# Designing a minibinder against a LytTR-type domain

The target is an HTH LytTR-type domain-containing protein from Cytophagales, possibly just one domain of it: MKQTSISIGGRQNVNPKEVIRLQADINYTRVFLADGKKILVATTLKEIEIRFSAFPKFVRINKSVIINIDCIKYINDEQIIFQNGETLTPSRRRKKAFFAIYHH

The starting design is a 92-residue minibinder: MRFRVTDSSGEESSLVGTLDVFIDEDGEVEMAFLIEENLGDDEEREDRVERSMKEIEKELKKAVGLDEEEKIEIVKKIFEKYNFSAKYLREQ

Here is the predicted structure of the unmutated complex.
Amino acid sequence: MKQTSISIGGRQNVNPKEVIRLQADINYTRVFLADGKKILVATTLKEIEIRFSAFPKFVRINKSVIINIDCIKYINDEQIIFQNGETLTPSRRRKKAFFAIYHH
Amino acid sequence: MRFRVTDSSGEESSLVGTLDVFIDEDGEVEMAFLIEENLGDDEEREDRVERSMKEIEKELKKAVGLDEEEKIEIVKKIFEKYNFSAKYLREQ
């Protein structure tokens, strides 16, 4: 069985199954973990997107957010609801592409 | 370098998380801060964490030629400026 981990910078690695989303802030990127913890790294979201490119379950929904679609509980007309109860509203353009993949 | 960071701004100390810092031979600084789940959503505290990290990176990039103990003290003093207490975790 192969275990894969992804470097997110700061010499930190994460199991992609444990990452629910990534959010760029002005100075840092926040990596949200399924257990409710967060990791702050200086690595840009653009660079992290490249590192996650082998994992098609990670979808960029706008310029500041990448999500793990395996961590989505459901999607309604306006938001994405994650299994941990958090919600996000994607951009209009990204919403259409996302619905085509997710079949809602 | 790894630091355990607690918030010392009130009478109660509370764990904030752990900072890892790596400085390569070119003086580039890599950092990661793990924020512990039990903090809840505290925007003021997280803002202080981000400001601390930015200032730490800036000052450590200027610290070419300082030894590790001097760099540890820089990190501790910056956390103290932002009302945190940082304990250096020595691997053993």
């Amino acid at each position: 069985m192969k275990q894969t981990s992804i470097s997110i910078g700061g010499r930190q690695n994460v199991n992609p199954k444990e990452v629910i989303r990534l959010q760029a802030d002005i100075n840092y990127t926040r990596v949200f973990l399924a257990d409710g913890k967060k990791i702050l790294v200086a690595t840009t979201l653009k660079e992290i997107e490249i590192r996650f490119s082998a994992f098609p379950k990670f979808v960029r929904i706008n310029k500041s957010v990448i999500i793990n679609i395996d961590c989505i509980k459901y999607i309604n007309d306006e938001q994405i609801i994650f299994q941990n109860g958090e919600t996000l509203t994607p951009s209009r353009r990204r919403k259409k592409a996302f619905f085509a993949i997710y079949h809602h | 370098m790894r630091f355990r960071v607690t918030d010392s701004s009130g009478e109660e100390s509370s764990l904030v998380g752990t900072l890892d810092v790596f400085i390569d031979e070119d003086g580039e600084v890599e950092m990661a801060f793990l924020i512990e789940e039990n903090l809840g959503d505290d925007e003021e505290r997280e803002d202080r964490v981000e400001r601390s990290m930015k200032e730490i990176e800036k000052e450590l990039k200027k610290a070419v030629g300082l030894d590790e103990e001097e760099k540890i003290e820089i990190v501790k003093k910056i956390f103290e400026k932002y009302n945190f207490s940082a304990k250096y975790l020595r691997e053993q």

The site is mostly strand, with adjoining loops. The binder's third strand pairs with the backbone of target Lys38 and Leu40, while its second and third strands meet target Gly10, Arg11 and Gln12. Its first helix lies against target Asn27, Tyr28, Arg30 and Leu40. All structures and effects on binding here come from computational prediction, not measurement. Below, residues belong to the binder unless assigned to the target.

1. The first round combines E30D and E37P. Glu30, on the third strand, forms a salt bridge with target Arg11, and Glu37, in a loop, rests on target Gly36. The pair is flagged as probably tighter than the starting design, and both are kept. Asp30 trades the salt bridge for a hydrogen bond to the target's Gly10 backbone, and Pro37 touches both Gly36 and Lys37 of the target. Proline may also steady the loop, though either mutation could supply the gain.

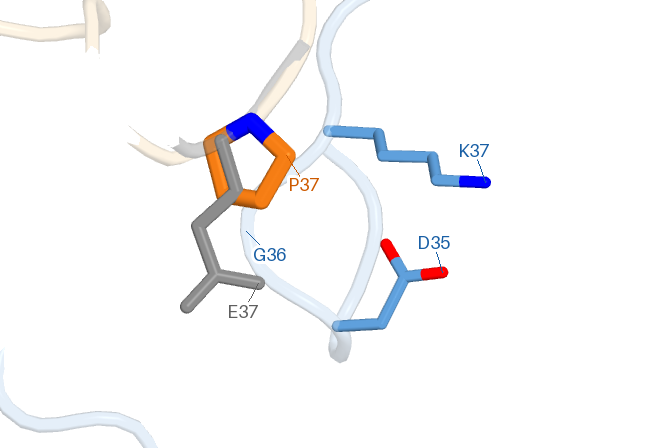
E37P beside target Asp35, Gly36 and Lys37, with the old side chain gray, the new one orange and target residues blue. Here and below, any dashes link polar atoms that lie close in one sampled model; the text follows the consensus of the predictions, so the two can differ.

2. Next come I35V, E50S and E57Q. Ile35, on the pairing strand, packs against target Lys38 and Leu40. In the helix, Glu50 bridges to target Arg30 near target Asp25, and Glu57 grazes target Tyr28. In silico, affinity declines relative to the best design so far. Val35 no longer reaches target Leu40, and Ser50 touches target Tyr28 but loses the salt bridge. Shortening both side chains may leave the interface underfilled.

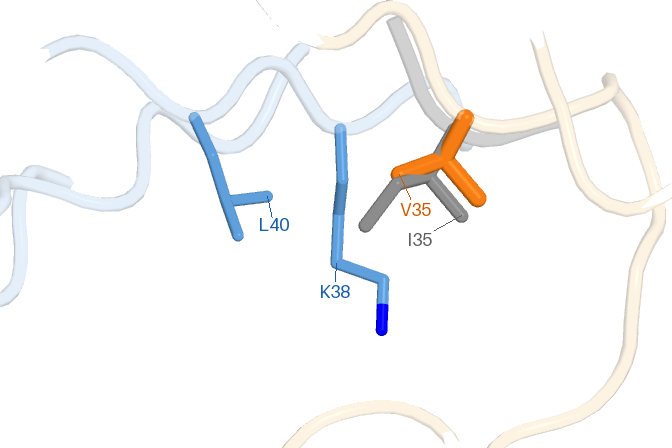
I35V with target Lys38 and Leu40.

3. This round makes F33E, I35A and E36V. Phe33 and Ile35 pair with the backbone of target Leu40 and Lys38, respectively, and Glu36 brushes target Lys37. The variant is predicted to perform far worse than the best design so far. No reliable binding arrangement emerges. Glutamate and alanine favor strands less than the residues they replace, which may undermine the pairing.

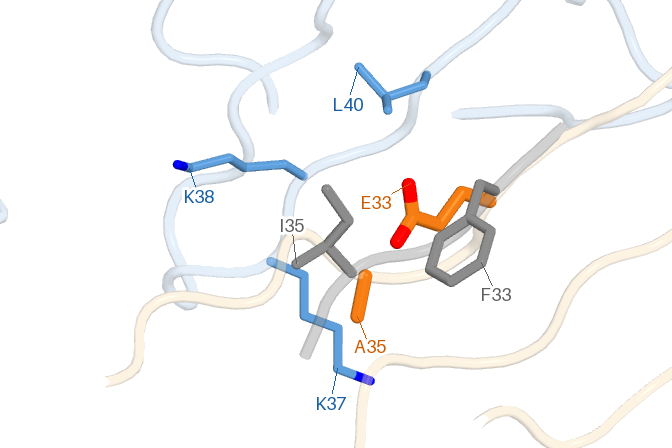
I35A and F33E, laid onto the earlier design's pose, with target Lys37, Lys38 and Leu40.

4. T6D alters a first-strand residue with no lasting target contact, and I35L rearranges the side chain lying on target Lys38 and Leu40. The computed call is that binding is down. Leu35 preserves isoleucine's contacts, while others nearby are both gained and lost. The contacts offer no clear explanation.

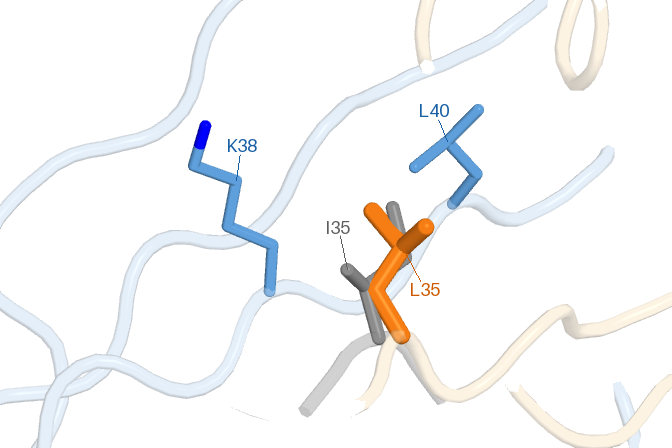
I35L with target Lys38 and Leu40.

5. The mutations are L34T, E46D and K54R. Leu34 lies on target Lys37 and Ile39, Glu46 bridges to target Arg30 and Lys38, and Lys54 meets target Asn27 and Tyr28. Versus the best design so far, the variant is predicted to bind better, and all three are carried forward. Thr34 retains its contacts, while Asp46 bridges only to target Lys38. Arg54 hydrogen-bonds to the target's Asp25 backbone and Asn27 and packs against its Ile26 and Tyr28. Met31 also gains a backbone bond to target Ala42. Arginine's broad, hydrogen-donating tip plausibly suits this loop, although its contribution is not isolated.

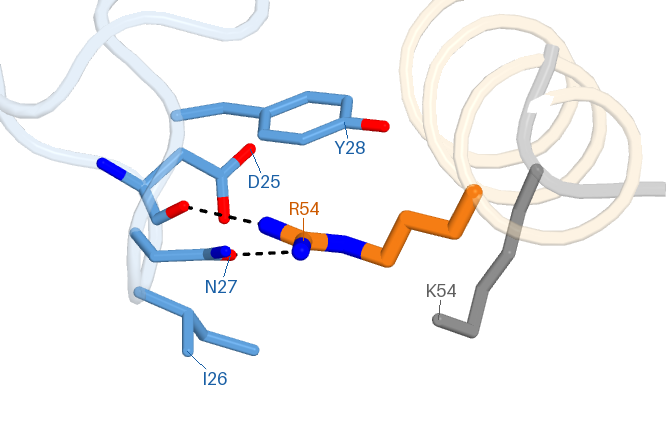
K54R with target Asp25, Ile26, Asn27 and Tyr28.

6. This round tries F33L, G40A and E50L. Phe33 pairs with target Leu40, Gly40 sits in a loop without steady target contact, and Glu50 touches target Leu40 and the like-charged Asp25. The variant is flagged as probably indistinguishable from the best design so far and is not kept. Leu33 maintains the pairing, and Leu50 packs on target Asp25 and Tyr28. Relief of charge repulsion may be offset by lost bonds from Asp46 and Arg54.

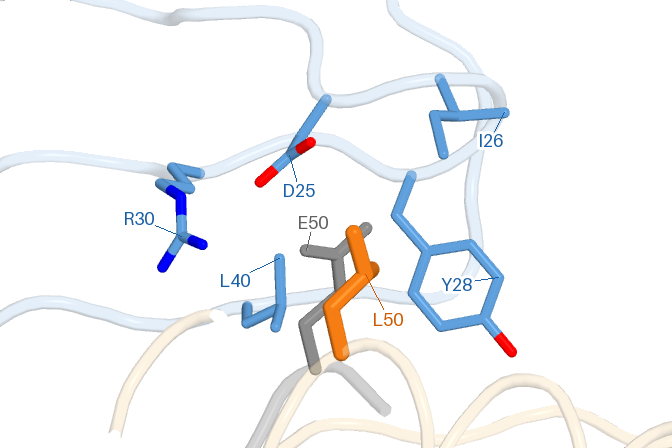
E50L with target Asp25, Ile26, Tyr28, Arg30 and Leu40.

7. Here F33L accompanies D41Q and V49S. Phe33 bonds to target Leu40 through its backbone, loop residue Asp41 now has no steady partner, and helical Val49 just grazes target Leu40. In silico, affinity improves over the best design so far, and all three are kept. Leu33 preserves the backbone bond, and neither Gln41 nor Ser49 holds a target contact. Arg45 no longer sits near the like-charged target Lys38, but that also happened in round 6, so the gain is largely unexplained.

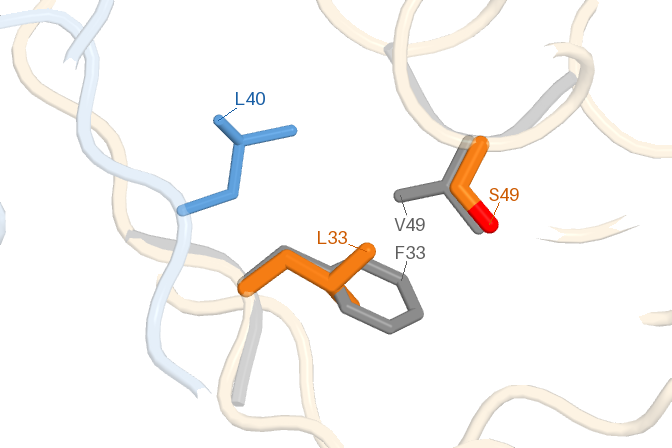
F33L and V49S with target Leu40.

8. The next pair is A32S and M53R. Ala32, on the pairing strand, fits against target Gly10 and Gln12, and Met53, in the helix, against target Tyr28 and Leu40. Against the target, the modelled variant performs far worse than the best design so far. Ser32 adds hydrogen bonds to both its partners, but Arg53 only skims target Asn27 and Ala42. The binder shifts, and Met31 loses its backbone bond. A charged group probably suits methionine's nonpolar niche poorly, and serine may crowd the strand.

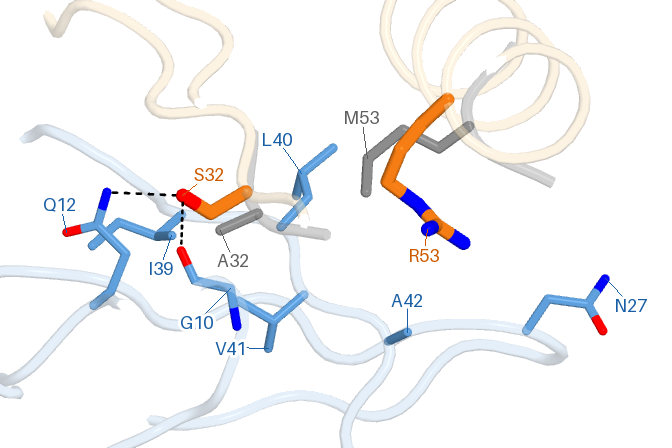
A32S and M53R with target residues including Gly10, Gln12, Asn27, Leu40 and Ala42.

9. This round combines F22Y, E50L and E59K. Phe22, on the second strand, covers target Gly10 and Arg11. Glu50 bridges to target Arg30 beside target Asp25, and Glu59 has no steady target contact. The predicted call is that binding is flat, so none is kept. Tyr22 retains the ring's contacts, and Leu50 packs on target Asp25, Ile26, Tyr28 and Leu40. Packing may compensate for the lost salt bridge.

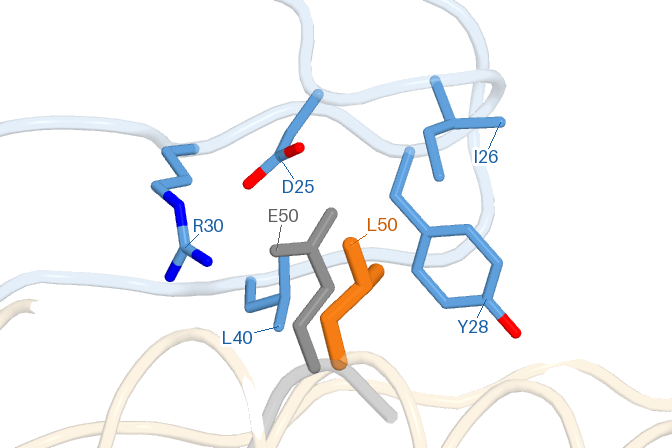
E50L among target Asp25, Ile26, Tyr28, Arg30 and Leu40.

10. Next are F22I, M53L and R54E. Phe22 covers target Gly10 and Arg11, and Met53 target Tyr28 and Leu40. Arg54 engages the target from Asp25 to Tyr28, including a salt bridge to Asp25. Versus the best design so far, the variant is expected to bind worse. Ile22 and Leu53 keep the same partners, but Glu54 loses target Asp25 and Ile26. Reversing the charge near an aspartate is a likely cost.

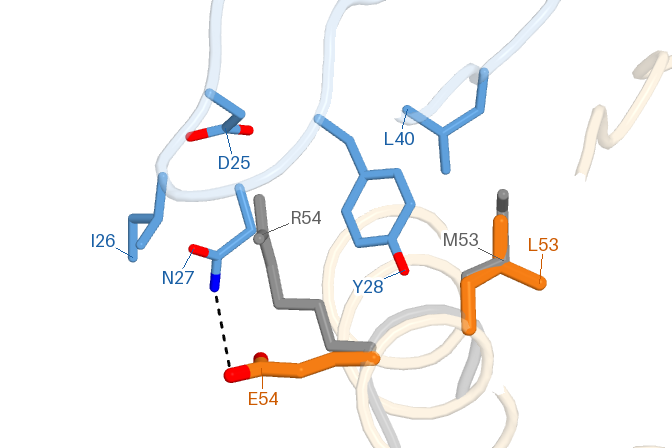
R54E and M53L with target Asp25, Ile26, Asn27, Tyr28 and Leu40.

11. The mutations are D20N, I35M and E57H. Asp20 hydrogen-bonds to target Gln12, Ile35 lies along target Lys38, and Glu57 now bonds to and packs on target Tyr28. The variant is flagged as probably level with the best design so far, which stands. All three replacements preserve these interactions, and His57 also touches target Ala42. The original charges at 20 and 57 therefore seem dispensable.

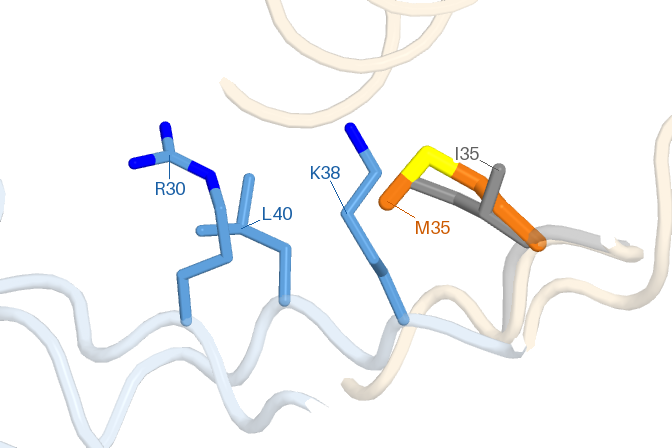
I35M with target Arg30, Lys38 and Leu40.

12. This round makes D30L, L33P and R54E. Asp30 bonds to the target's Gly10 backbone, Leu33 pairs with target Leu40, and Arg54 grips the target from Asp25 to Tyr28. In silico, affinity falls far below that of the best design so far. The complex cannot be modelled with confidence. Proline lacks the backbone amide hydrogen used in strand pairing, making it a strong suspect, though the other mutations also remove bonding groups.

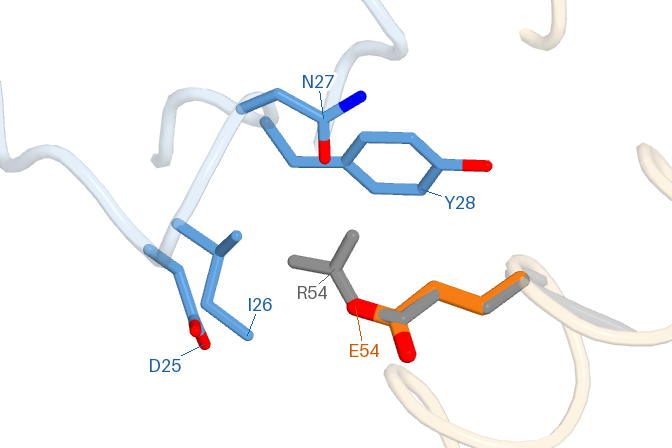
R54E, laid onto the earlier design's pose, with target Asp25, Ile26, Asn27 and Tyr28.

13. Next come F22K, M53Q and E57D. Phe22 rests on target Gly10 and Arg11, while Met53 and Glu57 both pack against target Tyr28. The variant is predicted to perform worse than the best design so far. Lys22 loses target Gly10, and Asp57 keeps its hydrogen bond but not its packing. Gln53 stays in contact and bonds to the target's Leu40 backbone, while Arg54 loses target Ile26 and Asn27. The added bond apparently cannot make up for the lost contacts.

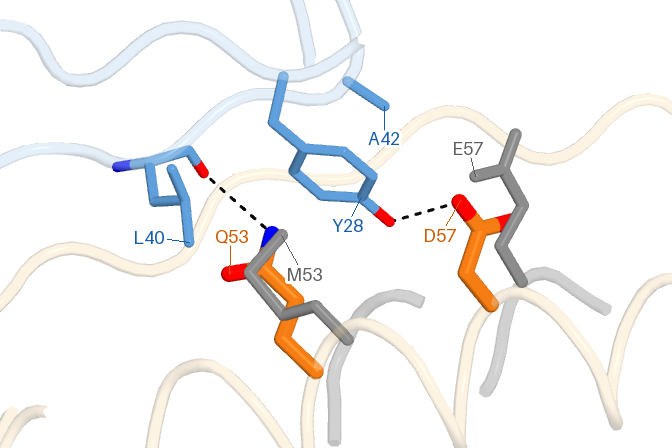
M53Q and E57D with target Tyr28, Leu40 and Ala42.

14. F22L and A32R alter two residues that touch target Gly10, with Phe22 also meeting target Arg11 and Ala32 target Gln12. The computed call is that binding is sharply down. No dependable placement is found for the binder. Arginine is probably too large for alanine's space, and losing the ring may add to the cost.

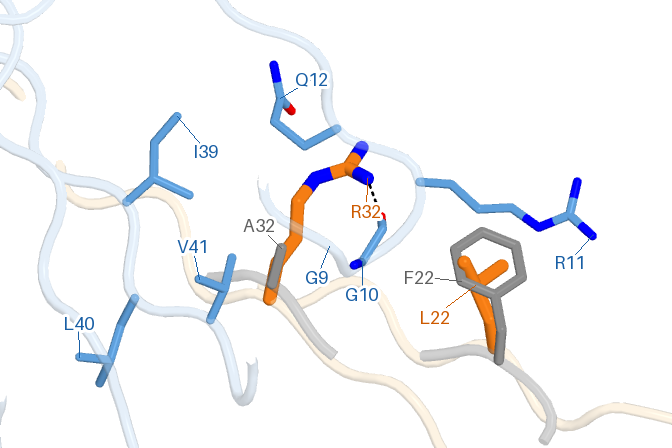
A32R and F22L with target Gly9 to Gln12 and Ile39 to Val41.

15. This round pairs E50F with E57A. Glu50 touches target Asp25, Arg30 and Leu40, and Glu57 bonds to target Tyr28. Versus the best design so far, the variant is predicted to bind worse. Phe50 packs on target Asp25, Ile26 and Tyr28, while Ala57 scarcely reaches that tyrosine. Met31 and Arg54 each lose a bond to the target backbone. Since leucine at 50 is tolerated, the bulkier ring or the shortening at 57 may be responsible.

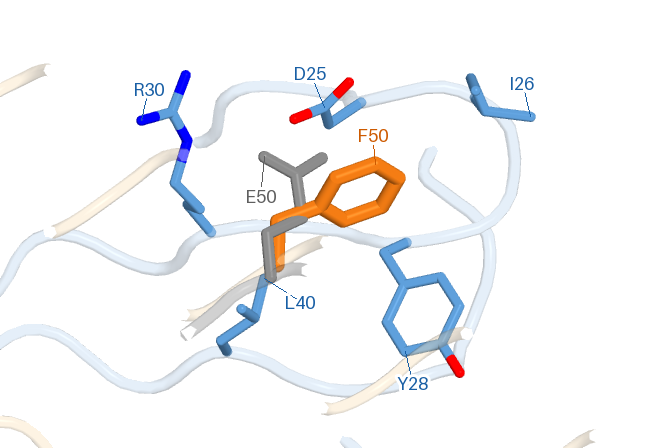
E50F with target Asp25, Ile26, Tyr28, Arg30 and Leu40.

16. The mutations are D20I, A32Q and I35W. Asp20 and Ala32 both meet target Gln12, and Ile35 lies along target Lys38. The variant is flagged as probably far looser than the best design so far. Its position on the target is uncertain. Isoleucine cannot make aspartate's hydrogen bond, and glutamine and tryptophan may crowd the paired strands.

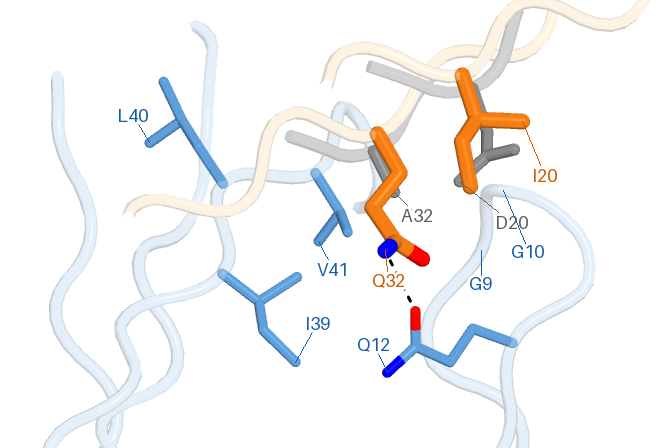
A32Q and D20I with target Gly9, Gly10, Gln12 and Ile39 to Val41.

The best design overall is that of round 7, carrying E30D, F33L, L34T, E37P, D41Q, E46D, V49S and K54R. It has a confidently modelled interface and is predicted to bind far better than the start: MRFRVTDSSGEESSLVGTLDVFIDEDGEVDMALTIEPNLGQDEERDDRSERSMREIEKELKKAVGLDEEEKIEIVKKIFEKYNFSAKYLREQ

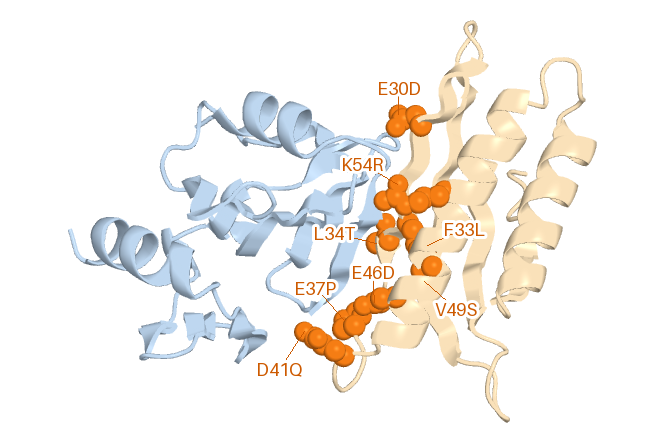
The final complex, with the target pale blue, the binder pale orange and side chains that differ from the start as orange spheres.

Because mutations came in groups, preferences at single positions are inferences. The predictions favor an intact strand whose positions 31, 33 and 35 pair with target Ala42, Leu40 and Lys38. They favor phenylalanine or leucine at 33, isoleucine or methionine at 35, and tiny alanine at 32, with proline accepted in the loop at 37. Around target Gly10 to Gln12, they favor an aromatic ring at 22, aspartate or asparagine at 20, and aspartate at 30.

On the helix, the predictions favor methionine at 53 against target Tyr28 and Leu40, and arginine at 54 toward target Asp25 and Asn27. Glutamate or leucine serves at 50, and glutamate or histidine at 57, long enough to bond to and pack on the target's tyrosine. They disfavor anything larger at 32, proline or charge at 33, very small or very bulky residues at 35, polar residues at 53 and a negative charge at 54.